The target is kinesin light chain from Bdelloidea, possibly a single domain of it.

Target sequence: MGDDSKALEFYQKALKIDEISQPSTHPDLATSYNNIGDVYNSMGDYSKALEFHQKALKIRENALPPNHHDFAQSYNNIGMVYSGKGDYSKALSFLEKALVIFQKSLAPNHLHIKMVTNSIDDVKKKM

Starting minibinder sequence: MLTKEDLKILKLYLDPSGVRIEFLGVEVTILYAKETGEALISIAGNYLFAKNEEELVKVAKKFKEKFGFTEEEYEEFLKNAKYAVDYLIEQASQ

Structure prediction before any mutation:
């Protein structure tokens, strides 16, 4: 019961330190926002989950070359939020974007590819 | 196999303190709260807590089931997690 709230507390304290010590475009801030978004998704607060995952994506768009696998991570996370919301059409769209990028940069047996493929299969079963 | 050089120090001597490591090409974040003695271990959007070695073994087993680790991968994950948590505990005691 308290695991989501405790995780949020851990990540919020870590984010506060990162915001003080890092420029607003630093990749560590994107990871911190992403972690907070994952907790909100687990809690079912999809509006806040999307807010934080979009913050992470914006940093990555400004800092990384096209087709970097961290973009795929952001698309995967947003897709998982839409899956949680029950918007399976949008979930599939984002998850398939993530898979395309992962496949260009990662080995076929990579954990990211296994996970996104399973998520796509799960969403398709629900559609 | 994990060494100090494999730890990306997020912050040290702060509460919580933390490191990142890489496992199977995926980032693992470990945060340690000195006040409570608890560690948060997260991988691929999943997070669990451990406050002692027995609980860390349970965390690794849950991640093994969730991600389909082989027995060798599970043992390596647990070894890496133990090393990282022990490092954070030692740093917090100084």
């Amino acid at each position: 019961m308290g695991d989501d709230s405790k995780a949020l507390e851990f990540y919020q304290k870590a984010l506060k330190i990162d915001e003080i010590s890092q420029p607003s475009t630093h990749p560590d801030l994107a990871t911190s926002y992403n972690n907070i978004g994952d907790v909100y998704n687990s809690m079912g607060d999809y509006s806040k989950a999307l807010e934080f995952h979009q913050k992470a994506l914006k940093i990555r768009e400004n800092a990384l070359p096209p087709n970097h696998h961290d973009f795929a991570q952001s698309y995967n996370n947003i897709g998982m939020v839409y899956s949680g919301k029950g918007d399976y059409s949008k979930a599939l769209s984002f998850l398939e974007k993530a898979l395309v990028i992962f496949q260009k940069s990662l080995a076929p047996n990579h954990l990211h590819i296994k996970m996104v493929t399973n998520s796509i299969d799960d969403v398709k079963k629900k559609m | 196999m994990l060494t100090k050089e494999d730890l990306k120090i997020l912050k040290l001597y702060l509460d919580p303190s933390g490191v990142r490591i890489e496992f199977l090409g995926v980032e693992v974040t470990i945060l340690y709260a000195k006040e409570t003695g608890e560690a948060l271990i997260s991988i691929a959007g999943n997070y669990l807590f451990a406050k002692n070695e027995e609980e860390l073994v349970k965390v690794a087993k849950k991640f093994k089931e969730k991600f389909g680790f082989t027995e060798e991968e599970y043992e390596e994950f647990l070894k890496n997690a133990k090393y990282a948590v022990d490092y954070l505990i030692e740093q917090a005691s100084q």

Every structure here is a computed model, and every binding outcome is a prediction from those models, not a measurement.

## Variant 1: E35K

Q: Relative to the starting design, our first running best, is the E35K variant predicted to be a tighter or a looser binder?

A: Neither; predicted affinity is about the same. Binder position 35 lies in a loop and makes no lasting contact as Glu or Lys, which probably explains why reversing its charge matters little. Binder Lys11 gains a salt bridge to target Asp18, without evident benefit. The starting design stays.

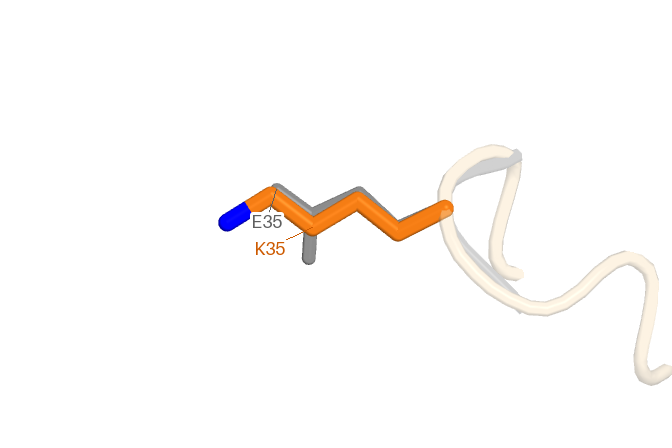
E35K, with the old side chain gray and the new one orange; target residues, blue in these close-ups, are too distant to appear. In every panel, a dashed line is a polar contact in that particular model; the discussion ignores those that don't recur across predictions.

## Variant 2: E27M/Y47L

Q: Which label fits the prediction for E27M/Y47L: beneficial, detrimental or neutral?

A: Strongly detrimental. Binder Tyr47, on the fifth strand, hydrogen-bonds to target Asp4 and rests against Ala7 and Val39. Leu has no hydroxyl for that bond and meets target Phe10 and Tyr11 instead, as the binder repositions. On the third strand, Met27 loses Glu's faint contact with target Thr31. Losing Tyr47 is the likelier cause, but this pair cannot separate the two.

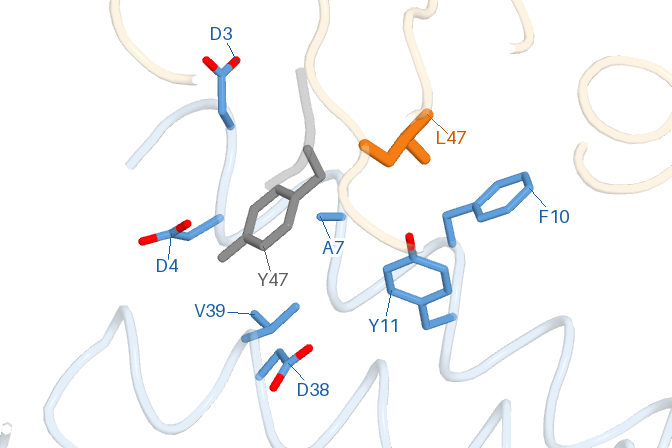
Y47L among target residues including Asp4, Ala7, Phe10, Tyr11 and Val39.

## Variant 3: Y47Q

Q: Is Y47Q expected to weaken or strengthen the binder's grip?

A: Weaken it. Here binder Tyr47 changes alone. Gln can form hydrogen bonds, yet it misses target Asp4 and only grazes Ala7, Tyr11 and Val39. Polarity alone seems insufficient: Tyr offers a broad ring for packing and holds its hydroxyl at the far end.

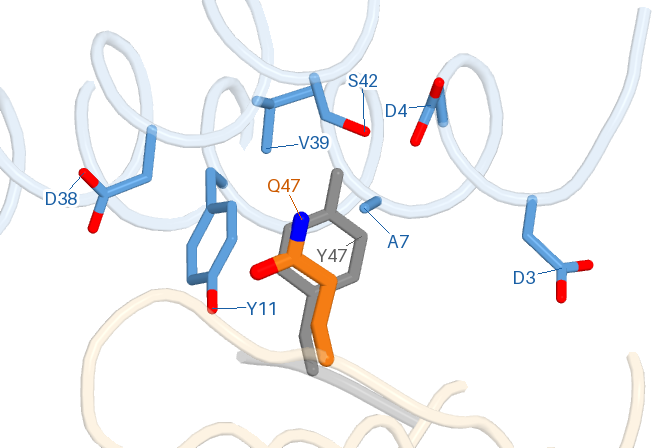
Y47Q with target Asp4, Ala7, Tyr11 and Val39 nearby.

## Variant 4: L31D

Q: Is the L31D variant predicted to bind more tightly than the running best?

A: No; predicted binding is weaker. Binder Leu31, on the third strand, lies against target Phe10 and Tyr11. Asp keeps only Tyr11, and the binder settles differently, bringing its Asp15 near the like charge of target Asp18. A carboxylate probably pays heavily for giving up water beside these aromatic rings.

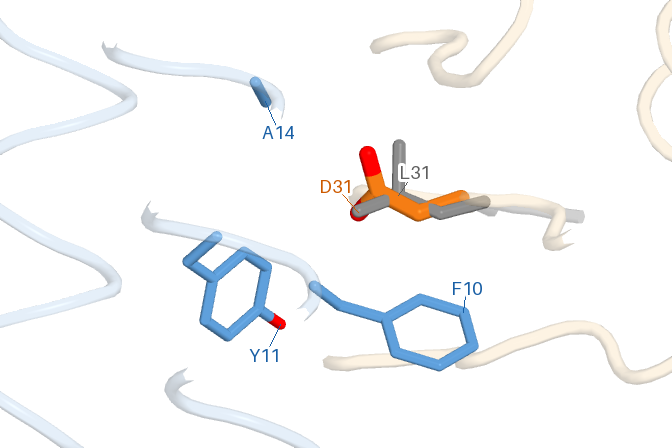
L31D beside target Phe10, Tyr11 and Ala14.

## Variant 5: K11G/V26L

Q: Does K11G/V26L make a tighter or a looser binder in the model?

A: Neither; modelled affinity roughly matches the running best. Gly11, on the binder's first strand, gives up Lys's contact with target Ile17. On the third strand, Leu26 meets target Leu111 and His112 just as Val does. Binder Ala44 and Phe67 each lose a contact in that region. Both mutations may be tolerated, or their effects may cancel; neither is kept.

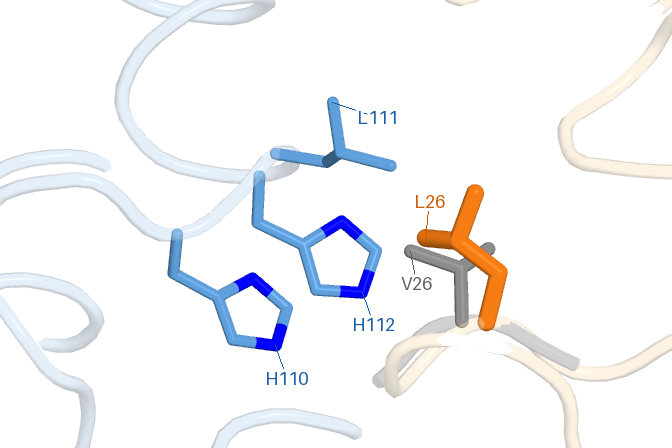
V26L next to target His110, Leu111 and His112.

## Variant 6: S42W

Q: Is S42W predicted to be beneficial, detrimental or neutral?

A: Detrimental, by a large margin. Binder Ser42, on the fourth strand, hydrogen-bonds to target Tyr11. Trp trades that bond for one to target Asn35 and presses against Tyr11, Asn35 and Val39. More contact is not necessarily better: the site probably suits a small polar group and accommodates a bulky indole poorly.

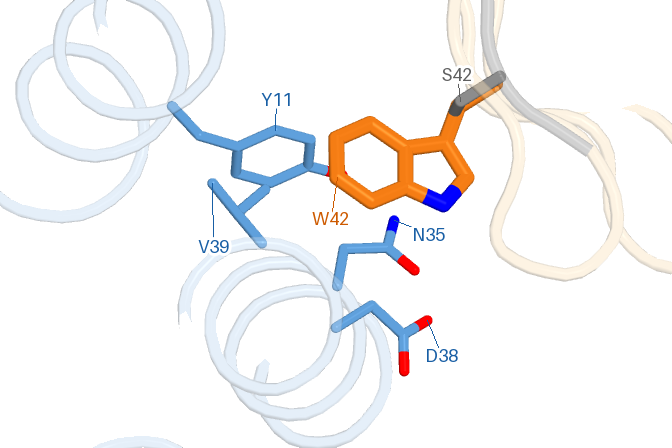
S42W with target Tyr11, Asn35, Asp38 and Val39.

## Variant 7: A33I

Q: Does the model suggest that A33I weakens or strengthens the grip?

A: Weakens it. At binder position 33, on the third strand, both Ala and Ile touch target Phe10. Other contacts reshuffle, with binder Glu38 no longer lying against target Lys6. The branched side chain may crowd this spot, though the contacts give no clear cause.

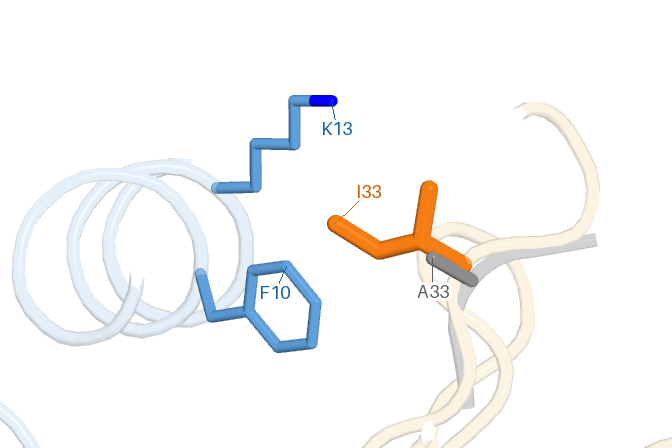
A33I near target Phe10 and Lys13.

## Variant 8: E38L/Y47A

Q: Is E38L/Y47A expected to bind more tightly than the running best?

A: No; it is expected to bind far more weakly. Binder Glu38, on the fourth strand, forms a salt bridge with target Lys6, whereas Leu finds no partner. Ala47 loses Tyr's hydrogen bond to target Asp4 and merely brushes Val39 and Ser42, and the binder moves. Two polar links disappear together, so their shares of the loss are unknown.

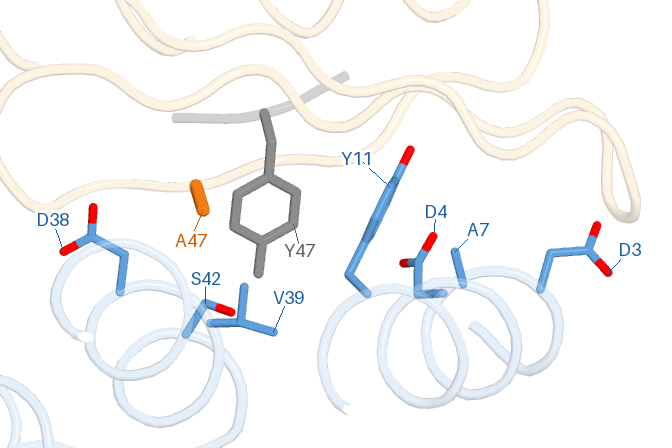
Y47A with target residues including Asp4, Ala7, Val39 and Ser42.

## Variant 9: L31I

Q: Is the L31I variant a tighter or a looser binder, as predicted?

A: Neither; predicted affinity is about level with the running best, which stays. Binder Ile31 preserves Leu's contacts with target Phe10 and Tyr11. Taken with L31D, this suggests that hydrophobic character matters more here than exact branching. Binder Lys11 also takes over from Lys8 in pairing with target Asp28.

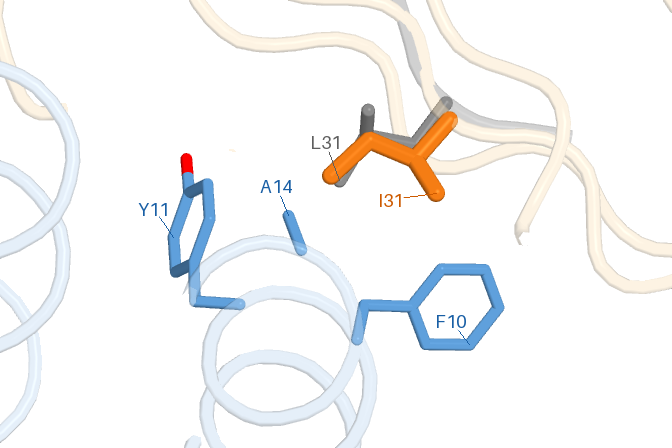
L31I against target Phe10 and Tyr11, with Ala14 nearby.

## Variant 10: E38Y

Q: Which label does the prediction give E38Y: beneficial, detrimental or neutral?

A: Detrimental. Binder Glu38 both lies along target Lys6 and pairs with its charge. Uncharged Tyr only skims target Lys6 and Phe10. With this position changed alone, the result suggests that the salt bridge is worth keeping.

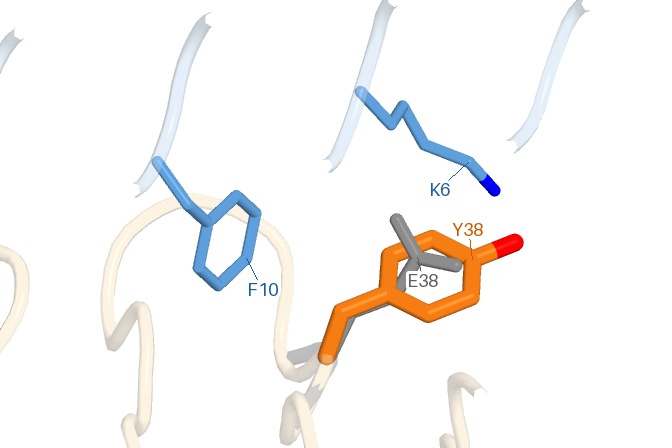
E38Y beside target Lys6 and Phe10.

## Variant 11: L10I

Q: Is L10I predicted to weaken or strengthen the grip?

A: Strengthen it, so this variant becomes the running best. Binder position 10, on the first strand, has no lasting target contact as Leu or Ile. Neighboring Lys11 leaves target Ile17 and bridges to Asp18 and Asp28, while binder Lys8 releases Asp28 and Leu14 releases Ile17. Similar changes accompany the weaker Y47Q, so they do not explain the gain. Ile's preference for strands might help steady the binder.

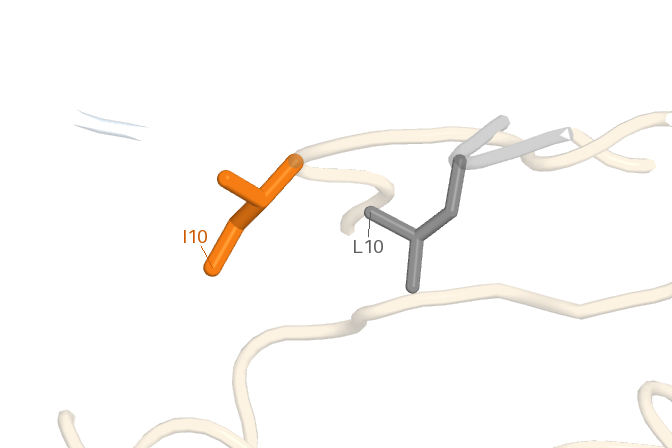
L10I, with the old binder overlaid on the new pose and no target residue close enough to draw.

## Variant 12: L14P/K79E

Q: Does L14P/K79E bind more tightly in the model than the running best, which now carries L10I?

A: No; modelled binding is essentially unchanged. Binder position 14, in a loop, and position 79, in the second helix, make no persistent target contact before or after. That probably explains why a rigid Pro and a charge reversal are tolerated together. Neither is kept.

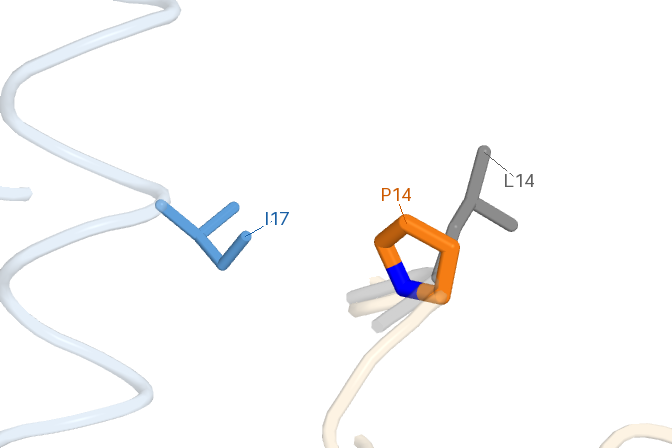
L14P near target Ile17.

## Variant 13: L40W

Q: Is the L40W variant expected to be a tighter or a looser binder?

A: Looser. Binder Leu40, on the fourth strand, nestles against target Ala7, Phe10 and Tyr11. Trp reaches target Lys6 but loses Tyr11, while binder Glu38 and Phe49 stop resting against Lys6. The larger ring seems to disturb its neighbors.

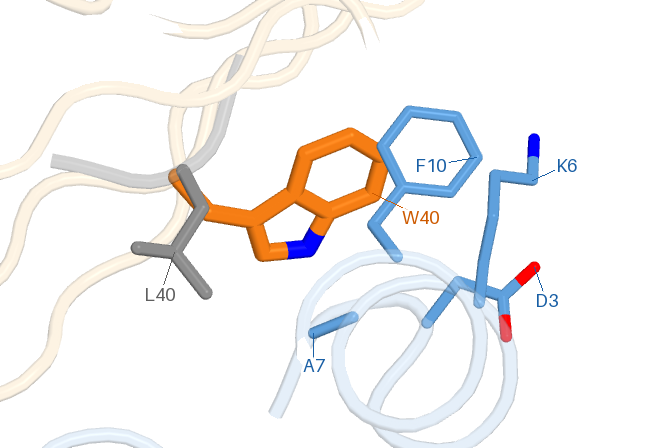
L40W with target Asp3, Lys6, Ala7 and Phe10, the old binder overlaid on the new pose.

## Variant 14: Q94R

Q: Is the predicted effect of Q94R beneficial, detrimental or neutral?

A: Neutral. Neither Gln nor Arg at the binder's C-terminus engages the target, so the added charge has no apparent partner. Binder Tyr13 loses contact with target Ala14 at no clear cost. The running best stays.

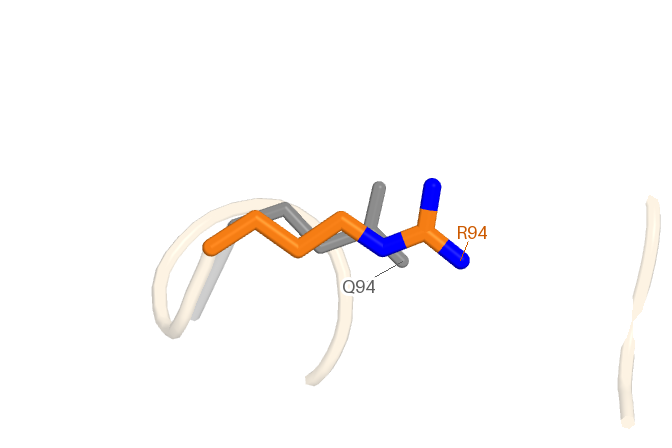
Q94R, with no target residue near enough to show.

## Variant 15: A33N/A44L

Q: Is A33N/A44L expected to weaken or strengthen the grip?

A: Strengthen it, and both mutations join L10I in the running best. Binder Asn33 keeps Ala's contact with target Phe10, so the A33I result cannot mean that only Ala fits. In a binder loop, Leu44 meets target Leu111, whereas Ala touches Met115. Binder Tyr13 also gains contact with target Ile17. Leucine against leucine is plausible hydrophobic packing, but neither mutation is tested alone, so the credit belongs to the pair.

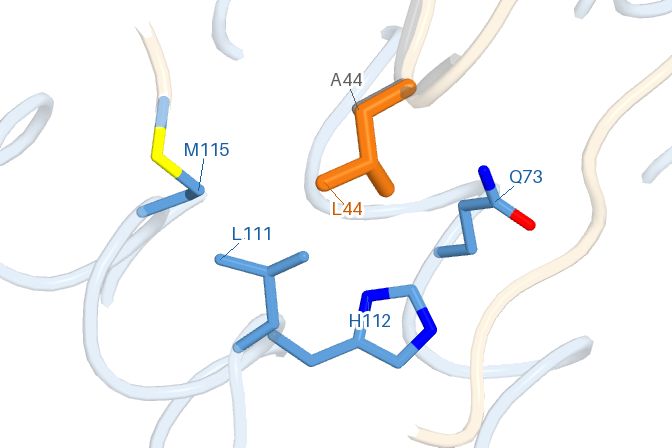
A44L with target Gln73, Leu111, His112 and Met115.

## Variant 16: E27L/Y32Q

Q: Is E27L/Y32Q predicted to bind more tightly than the running best?

A: No; predicted binding is weaker. Both positions lie on the binder's third strand. Before and after, residue 27 only grazes target Thr31, and residue 32 only grazes Phe10. Binder Lys11 loses its salt bridge to target Asp18, but gaining that bridge does not reliably help other variants, so the cause remains unclear.

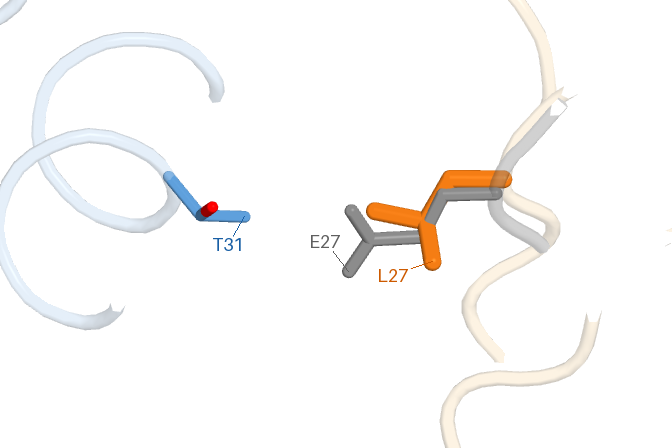
E27L beside target Thr31.

## Variant 17: L40R/S42M

Q: Does the model make L40R/S42M a tighter or a looser binder?

A: Far looser. Binder Arg40 forms a salt bridge with target Asp4 but abandons Leu's contacts with Ala7, Phe10 and Tyr11. Met42 touches target Tyr11 without Ser's hydrogen bond, and the binder changes its seating. Either mutation could be responsible, and the new charge pair apparently cannot repay what is lost.

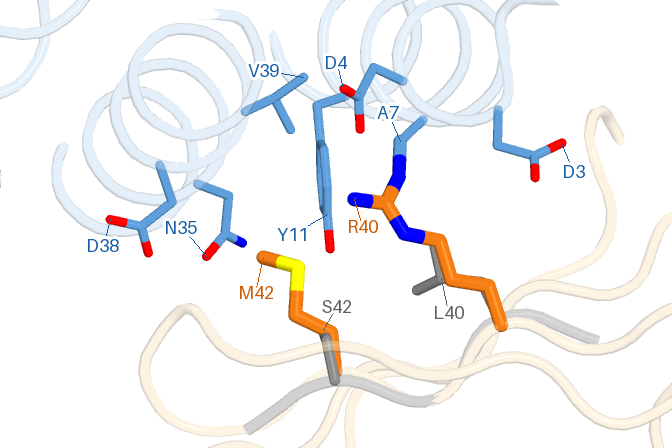
L40R/S42M with target residues including Asp4, Ala7 and Tyr11, the old binder overlaid on the new pose.

## Variant 18: P16G

Q: Which label suits the prediction for P16G: beneficial, detrimental or neutral?

A: Beneficial, and P16G is added to the running best. Binder Pro16, in a loop, by now only brushes target Lys13 and Ile17. Gly makes no lasting contact, and binder Tyr13 loses a hydrogen bond to target Asp18. The contacts do not explain the gain; Gly's flexibility may let the loop relax.

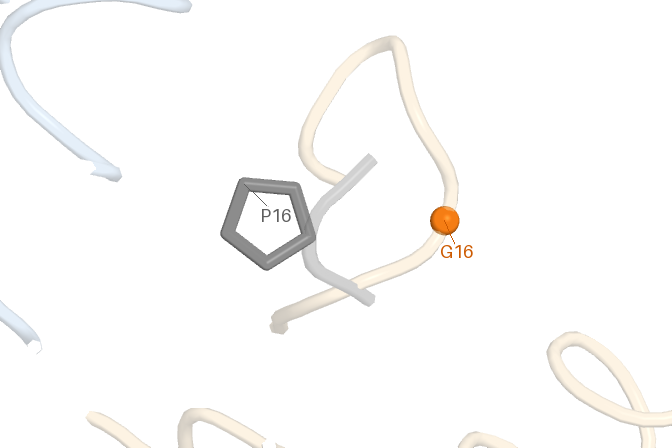
P16G, with the old binder overlaid on the new pose and no target residue close enough to draw.

## Variant 19: L40V

Q: Is L40V predicted to weaken or strengthen the grip?

A: Weaken it greatly. Binder Val40 touches the same target residues as Leu: Ala7, Phe10 and Tyr11. The partners alone therefore do not explain the loss, but the shorter side chain probably fills the space less well. Together with L40W, this points to a close fit for Leu.

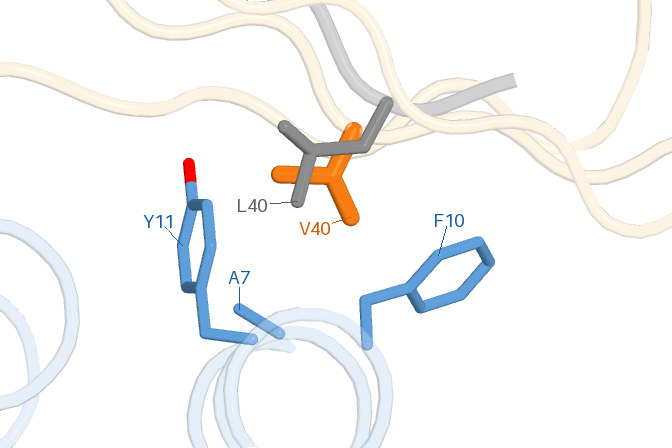
L40V against target Ala7, Phe10 and Tyr11.

## What the predictions favor

The overall best design carries L10I, P16G, A33N and A44L. Its modelled interface is confident, and it is predicted to bind far better than the starting design.

Final sequence: MLTKEDLKIIKLYLDGSGVRIEFLGVEVTILYNKETGEALISILGNYLFAKNEEELVKVAKKFKEKFGFTEEEYEEFLKNAKYAVDYLIEQASQ

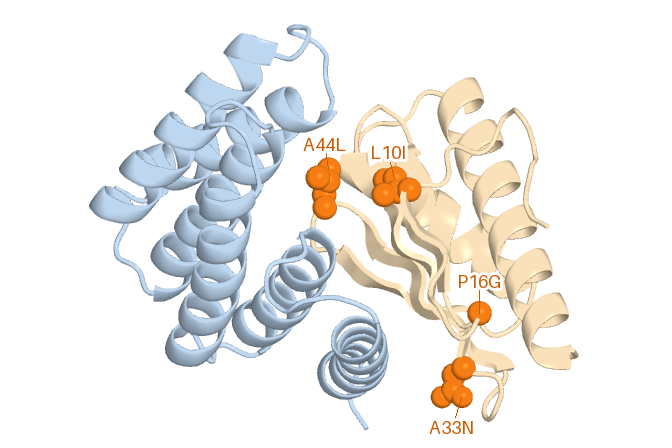
The final complex, with the target pale blue, the binder pale orange and the side chains that differ from the start as orange spheres.

The predictions favor a closely fitted hydrophobic surface over target Ala7, Phe10 and Tyr11. Binder position 40 does best with Leu, and position 31 accepts Leu or Ile. Binder Phe49 also covers this patch, though it is never varied. Around it, the models favor small, polar Ser42 bonding to target Tyr11, acidic Glu38 pairing with target Lys6, and Tyr47 combining ring contact with hydrogen bonds to target Asp4 and Ser42.

At target Leu111, the favored design presents hydrophobic binder residues Leu24, Val26, Leu44 and Phe67, with Leu44 supported only alongside Asn33. Basic binder residues Lys11 and Arg20 meet target Asp28, and Lys11 also reaches Asp18, although their individual value is not isolated. Binder Ile10 and Gly16 are favored without lasting target contacts, so positions that may shape the binder itself deserve attention too.

The predictions argue against Asp at binder position 31, Ile at 33, Val or Trp at 40, Trp at 42, and giving up Glu38 or Tyr47. They reward side chains that fit their sites, while extra bulk or an extra salt bridge is no assurance of a gain.